Side-chain swaps in a nanobody designed against a Paramecium glutaredoxin domain

The target was a glutaredoxin domain-containing protein from Paramecium, possibly a single domain of it. The site was a largely helical surface with an adjoining loop. All structures and outcomes described here were computed, and none was measured.

Target sequence: MGGNSSNIMKPEEIKSEKTVVVYGSDNCPYCFKVKKIFEELNVQIDYRNVDENKNYDEEKQKLMTFLKYDTIPLVFIKNQFIGGCSNVKELEAKGELLNKVQ

Starting nanobody: EVQLVESGGRLVRTGGSLRLSCAASGDIDSIDFMGWFRQAPGKEREVVAEIDVPSGRAWHADFVKGRFTISRDNAKNTVYLQMNSLKPEDTAVYYCAAEDIYNIDVEYDHWGQGTQVTVSS

Modelled complex:
Amino acid sequence: MGGNSSNIMKPEEIKSEKTVVVYGSDNCPYCFKVKKIFEELNVQIDYRNVDENKNYDEEKQKLMTFLKYDTIPLVFIKNQFIGGCSNVKELEAKGELLNKVQ
Amino acid sequence: EVQLVESGGRLVRTGGSLRLSCAASGDIDSIDFMGWFRQAPGKEREVVAEIDVPSGRAWHADFVKGRFTISRDNAKNTVYLQMNSLKPEDTAVYYCAAEDIYNIDVEYDHWGQGTQVTVSS
Repeated sequence: MGGNSSNIMKPEEIKSEKTVVVYGSDNCPYCFKVKKIFEELNVQIDYRNVDENKNYDEEKQKLMTFLKYDTIPLVFIKNQFIGGCSNVKELEAKGELLNKVQ
Repeated sequence: EVQLVESGGRLVRTGGSLRLSCAASGDIDSIDFMGWFRQAPGKEREVVAEIDVPSGRAWHADFVKGRFTISRDNAKNTVYLQMNSLKPEDTAVYYCAAEDIYNIDVEYDHWGQGTQVTVSS
């Protein structure tokens, strides 16, 4: 059932053993900031480095197309799109980030 | 409160080098990310380089392509910008900025007064 689905990917299609999935780059300070926030909370993440893995870069592009969102990082918790660095920071400042992960 | 004081800006010839310094003081324990920005007359402020203070991990804008290097001396609470192979288009006021670990805004929340760099032909 292809239609245009070959150029999109929906968040529920993400397969991971981790609750948190992040598509990002080592050349992106915002991506680093997100990793650091989860590390400080002792939350393990599935960090999908788009610079080192062509499949992750393709997934990122397809997710961006579906979400109409064009920056990295892309942050997902329990397959729900959270947004980028500013969205993660806002949840942490409210004390709500850990609650979403549990 | 956090104070950031830039120094080192001056007139230099094309192809020259310059090192800018940004000394941080005050309630700096929560500062974990710092950067250099610049603004030329009539242009928007733009990021030049950023550094994670605890690790020293650095990022540089593409337009400086290995000509500029941000670094930090933790003992002096000072961040530097080494500027090599300077071009007239590098002429700008250079600002040091810092981000509190608790800052939720997209912009840095502490800024210096700026230091003028002028590159002549």

Residues are numbered sequentially along each chain, not by an antibody scheme, and all swaps were made in the binder. On the target, the site included loop residues Asp26 to Cys28, the rings of Pro29, Tyr30 and Phe32, three lysines (Lys33, Lys36, Lys89) and three glutamates (Glu39, Glu40, Glu90).

(1) Asp52Ser/Ser55Val/Arg57Asn altered CDR2. Asp52 had lain against target Phe32 and paired with Lys36, Ser55 had grazed Phe32, and Arg57 had hydrogen-bonded to the target Asp26 backbone. With these swaps, predicted binding appeared greatly diminished from the start. The binder could not be placed reliably, perhaps because two polar anchors went at once.

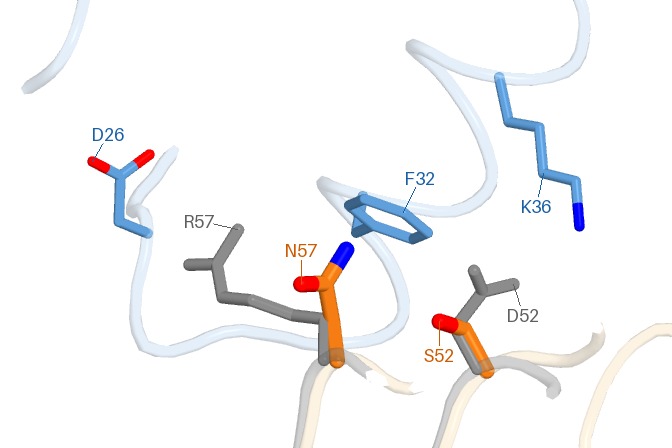
Arg57Asn and Asp52Ser overlaid on the earlier pose, with old side chains gray, new ones orange, and target Asp26, Phe32 and Lys36 blue. Here and below, any dashes link polar atoms that lie close in one sampled model; only those that persist from model to model count as bonds in the text.

(2) Glu50Phe/Trp59Gln replaced a glutamate resting on target Pro29 and a tryptophan that bonded to the target Asp26 backbone while covering Asn27, Cys28, Pro29 and Phe32. Against the starting design, the pair sharply lowered predicted affinity. No dependable pose emerged, and glutamine probably could not reproduce the indole's broad contact.

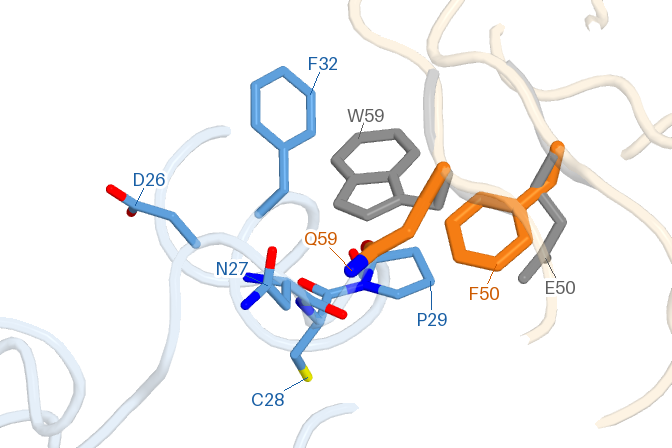
Trp59Gln and Glu50Phe on the earlier pose, with target Asp26 to Pro29 and Phe32.

(3) In Pro54Trp/Glu99Lys, the proline had skimmed target Lys36, and the glutamate had formed salt bridges with target Lys33 and Lys89. Binding was expected to fall far below that of the start. The pose was uncertain, but a lysine facing two lysines plausibly introduced repulsion.

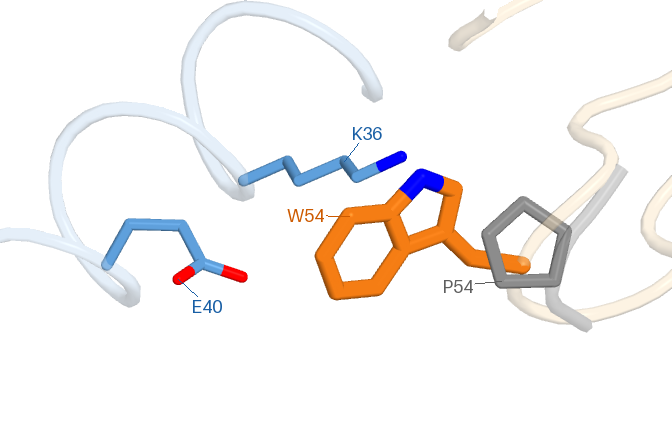
Pro54Trp on the earlier pose, with target Lys36 and Glu40.

(4) Tyr102Gly/Ile104Thr/Val106Asp altered CDR3. Tyr102 had lacked lasting contact, Ile104 had leaned on target Lys89 and Ala93, and Val106 had brushed target Tyr30 and Ser86. In their presence, modelled binding appeared enhanced, and this became the best design so far. Thr104 met target Lys89 and Glu90, while Asp106 hydrogen-bonded to target Tyr30 and Ser86 and paired with Lys89. This polar network may have outweighed binder Phe33 losing contact with target Phe32.

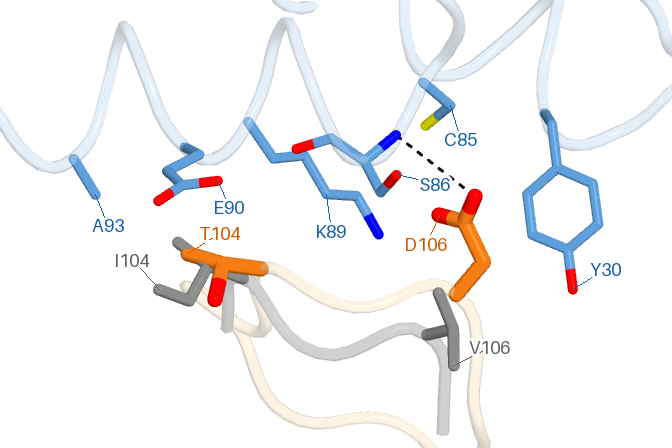
Val106Asp and Ile104Thr with target Tyr30, Ser86, Lys89 and Glu90.

(5) Asn103Lys/Thr104Ile/Asp106Ala replaced three residues that had touched target Lys89, Asn103 only faintly. With design 4 as the baseline, the swaps greatly lowered computed affinity. Ile104 met target Glu90 and Ala93, but Ala106 lost the aspartate's hydrogen bonds and salt bridge, a likely contributor.

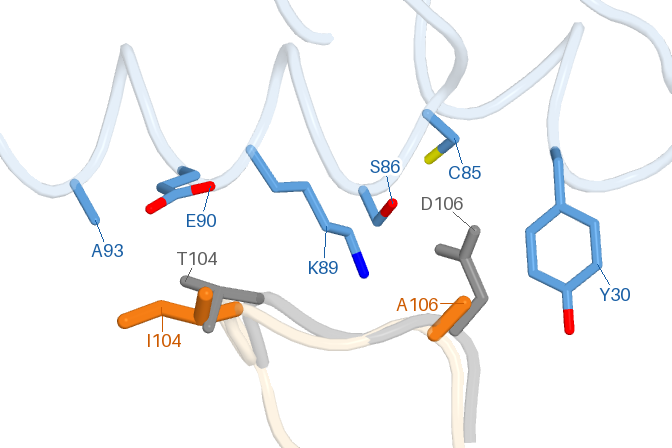
Thr104Ile and Asp106Ala with target Tyr30, Ser86, Lys89, Glu90 and Ala93.

(6) In Asp32Ala/Glu50Phe/Asp106Glu, the aspartates had paired with target Lys36 and Lys89 respectively, and Glu50 had grazed target Pro29. Binding was expected to stay about level with design 4, which was retained. Both salt bridges disappeared, but Phe50 settled against target Pro29, Phe32 and Lys33, and binder Arg57 paired with target Glu39. Gains and losses may have cancelled.

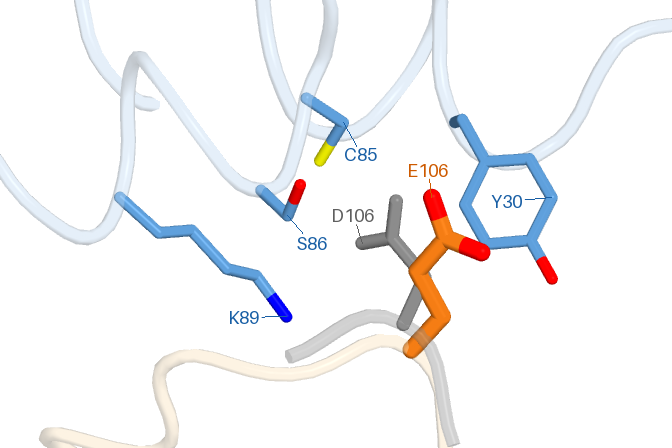
Asp106Glu with target Tyr30, Ser86 and Lys89.

(7) In Phe33Tyr/Trp59Ala/Asp105Leu, Phe33 had contacted target Pro29 and Lys33, Trp59 had covered the target loop, and the Asp105 backbone had bonded to target Lys89. With these swaps, predicted binding appeared severely diminished. No reliable complex resulted, consistent with a need for tryptophan at position 59, although that swap was not isolated.

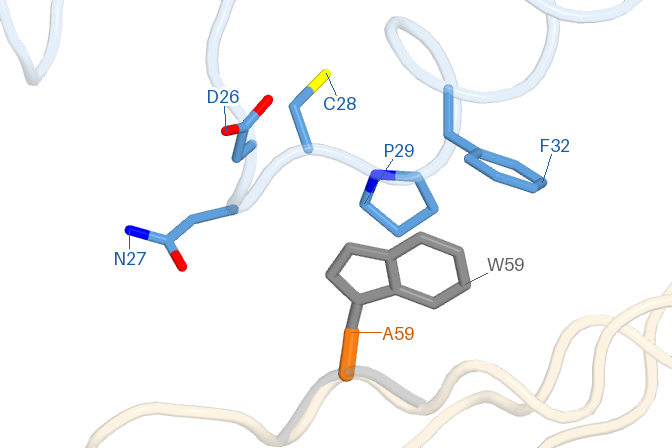
Trp59Ala on the earlier pose, with target Asp26 to Pro29 and Phe32.

(8) In Ser55Trp/Thr104Arg/Asp106Arg, Ser55 had brushed target Phe32, Thr104 had met target Lys89 and Glu90, and Asp106 had paired with Lys89. Relative to design 4, the swaps lowered predicted affinity steeply. Placement was unresolved, and two arginines near target Lys89 may have been repelled.

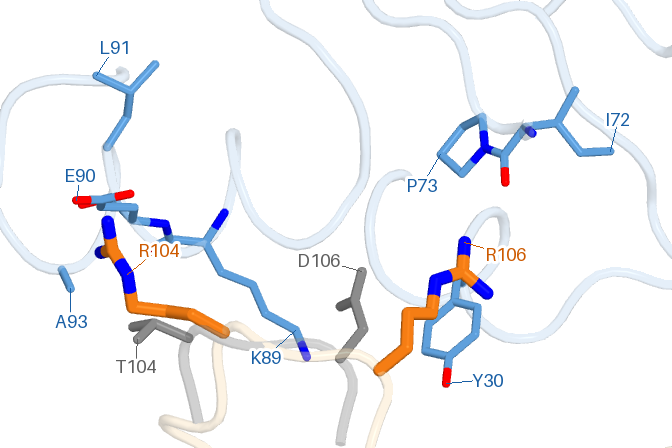
Asp106Arg and Thr104Arg on the earlier pose, with target Tyr30, Lys89 and Glu90.

(9) Asp52Tyr/Thr104Trp replaced an aspartate touching target Phe32 and Lys36 and a threonine touching target Lys89 and Glu90. Binding was expected to decrease greatly from the best design so far. No trustworthy pose was found, possibly because large rings did not fit where short polar groups had.

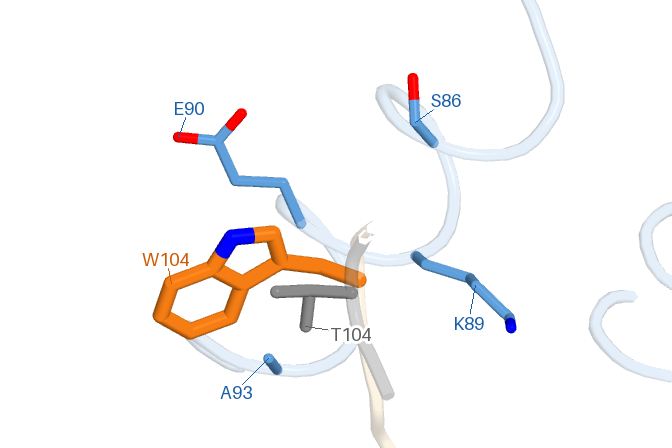
Thr104Trp with target Ser86, Lys89, Glu90 and Ala93.

(10) Glu50Val/Asn103Leu/Asp106His changed two residues in faint contact with target Pro29 and Lys89, plus the aspartate linking target Tyr30, Ser86 and Lys89. In their presence, modelled binding appeared diminished. The binder shifted, Leu103 reached target Ser86 and Glu90, and His106 kept only Tyr30. Binder Asp52 and Glu99 lost their salt bridges, which new ones from binder Asp32 apparently did not offset.

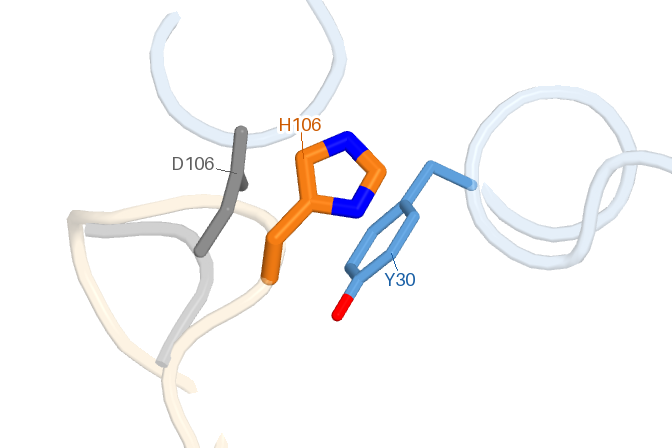
Asp106His with target Tyr30, the old binder overlaid on the new pose.

(11) Val53Trp/Asp106Val replaced a valine without stable target contact and the same linking aspartate. With design 4 as the baseline, the pair lowered predicted affinity. Trp53 stayed unengaged, and Val106 touched only target Tyr30, suggesting that the aspartate's polar bonds mattered in this pose.

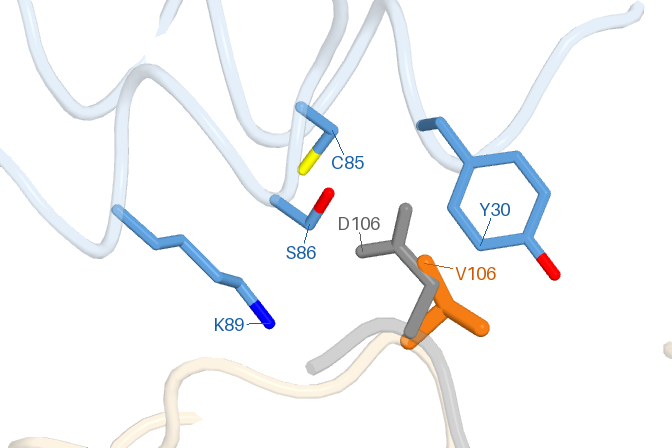
Asp106Val with target Tyr30, Ser86 and Lys89.

(12) Ser55Leu/Thr104Ala/Asp106Glu changed the serine grazing target Phe32 and two residues contacting target Lys89. Binding was expected to drop far below design 4. The pose was too uncertain to explain this. Glu106 had been tolerated in design 6, so the accompanying swaps probably mattered.

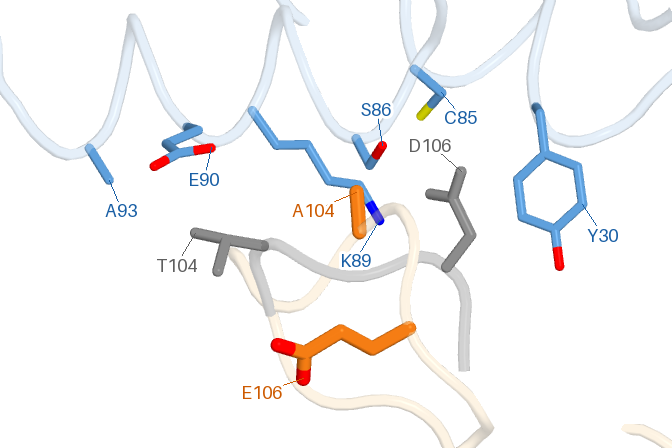
Asp106Glu and Thr104Ala on the earlier pose, with target Tyr30, Ser86, Lys89 and Glu90.

(13) In Arg57Ser/Ile101Arg, Arg57 had bonded to the target Asp26 backbone, and Ile101 had made no lasting contact. With both swaps, predicted binding appeared enhanced, giving a new best design so far. The pose moved: Ser57 nestled against target Phe32 and hydrogen-bonded to Lys36, while Arg101 grazed target Glu92. Binder Phe33 exchanged target Pro29 for Phe32 and Lys36, and binder Asp52 lost its salt bridge. A smaller residue at position 57 may have permitted this reseating.

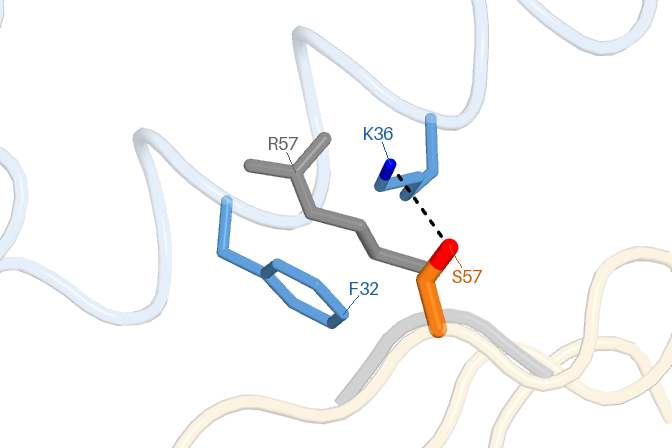
Arg57Ser with target Phe32 and Lys36, the old binder overlaid on the new pose.

(14) In Val53Trp/Glu99Asp/Asp105Ser, Val53 had been unengaged, Glu99 had bridged target Lys33 and Lys89, and the Asp105 backbone had bonded to Lys89. The swaps kept computed affinity near that of design 13 and were not retained. The shorter Asp99 paired only with Lys89, a loss perhaps balanced by renewed contact between binder Asp106 and target Ser86.

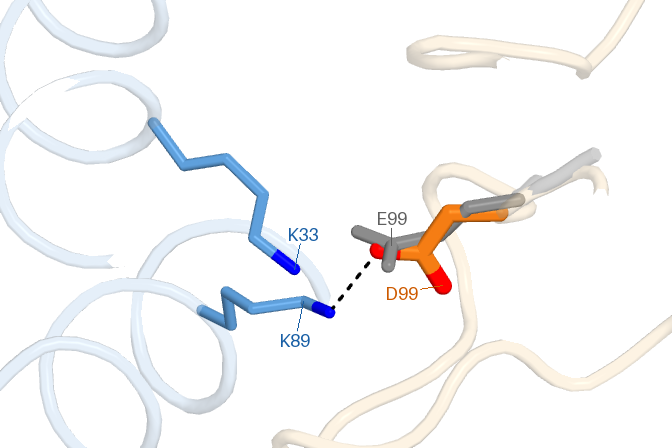
Glu99Asp with target Lys33 and Lys89.

(15) Ala58Thr/Asp105Ser replaced an alanine skimming target Phe32 and the aspartate bonded through its backbone to target Lys89. Binding was expected to stay about level, and design 13 remained the baseline. Both contacts persisted, presumably because one was marginal and the other needed no particular side chain.

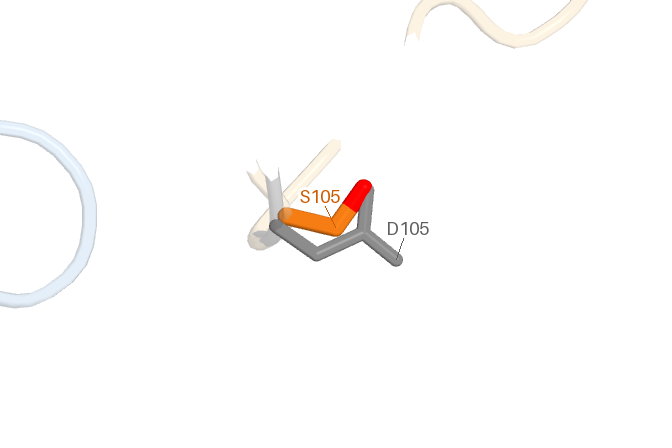
Asp105Ser, with no target residue near enough to draw.

(16) In Asp32Lys/Asp105Ser, Asp32 had sat near the like-charged target Glu40, and Asp105 had made its backbone bond to target Lys89. In their presence, predicted binding appeared enhanced, and both were carried forward. Lys32 formed a salt bridge with Glu40, lay against target Ile37 and bonded to the target Lys36 backbone, while Ser105 merely brushed Lys89. Ser105 had featured in two neutral designs, making the charge reversal the likelier cause.

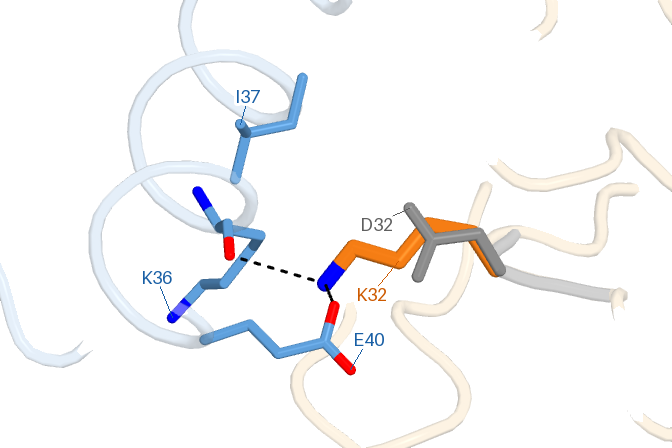
Asp32Lys with target Lys36, Ile37 and Glu40.

(17) Lys32His/Ser57Asp replaced the partners of target Glu40 and Lys36, respectively. With design 16 as the baseline, the pair left predicted affinity about unchanged and was not kept. His32 hydrogen-bonded to Glu40, and Asp57 paired with Lys36 but approached target Glu39. One salt bridge may simply have replaced another.

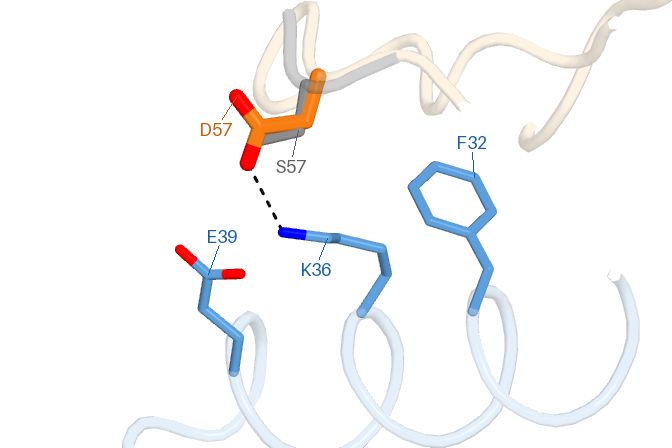
Ser57Asp with target Phe32, Lys36 and Glu39.

(18) In Lys32Asp/Glu99Trp, the lysine had paired with target Glu40, and the glutamate with target Lys33 and Lys89. Binding was expected to decrease relative to design 16. Trp99 lay against both lysines, while Asp32 paired with Lys89 but neared target Glu40 and Glu92. Binder Arg101 also lost a salt bridge to Glu40, so poorer charge matching was a plausible cause.

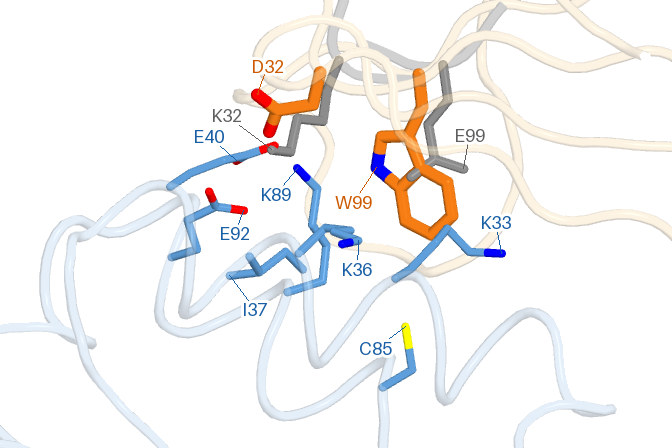
Lys32Asp and Glu99Trp with target Lys33, Glu40, Lys89 and Glu92.

(19) In Phe33Tyr/Thr104Ser, Phe33 had rested against target Phe32, Lys33 and Lys36, and Thr104 against target Glu90. With these swaps, modelled binding appeared diminished from design 16. Ser104 touched target Lys89 and Glu90. Tyr33 bonded to the target Lys33 backbone but left Lys36, and binder Lys32 lost some contact with target Lys36 and Glu40. The added hydroxyl may have disturbed the local fit.

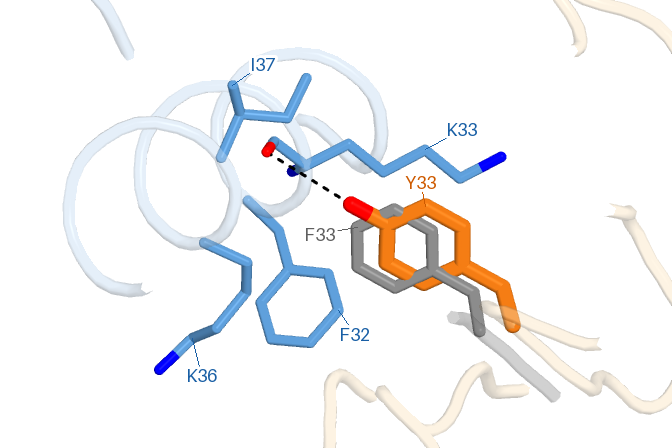
Phe33Tyr with target Phe32, Lys33, Lys36 and Ile37.

Design 16 was the best overall, with a confidently modelled interface and predicted binding far better than the start. It carried Asp32Lys/Arg57Ser/Ile101Arg/Tyr102Gly/Ile104Thr/Asp105Ser/Val106Asp.

Final sequence: EVQLVESGGRLVRTGGSLRLSCAASGDIDSIKFMGWFRQAPGKEREVVAEIDVPSGSAWHADFVKGRFTISRDNAKNTVYLQMNSLKPEDTAVYYCAAEDRGNTSDEYDHWGQGTQVTVSS

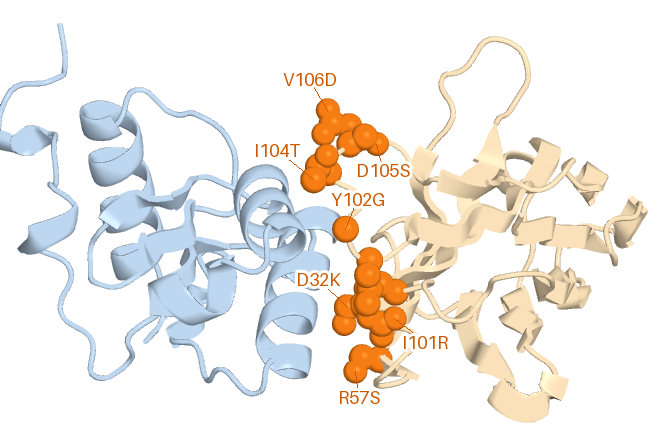
The final complex, with the target pale blue, the binder pale orange and side chains differing from the start as orange spheres.

The predictions favored an aromatic centre surrounded by matched charges. Binder Trp59 covered the target loop, Pro29 and Phe32, and binder Phe33 lay against target Phe32, Lys33 and Lys36. Binder Lys32 and Arg101 paired with target Glu40, binder Glu50 with target Lys33, and binder Glu99 with target Lys33 and Lys89. Small polar residues suited binder positions 57 and 104. Aspartate at 106 appeared valuable in the earlier pose, although it was not among the final contacts.

Because swaps came in groups, individual preferences remained inferences. On that basis, the predictions favored keeping Trp59, Phe33 and an acid at 99, while avoiding an acid at 32, bulky residues at 104, and hydrophobic or basic residues at 106.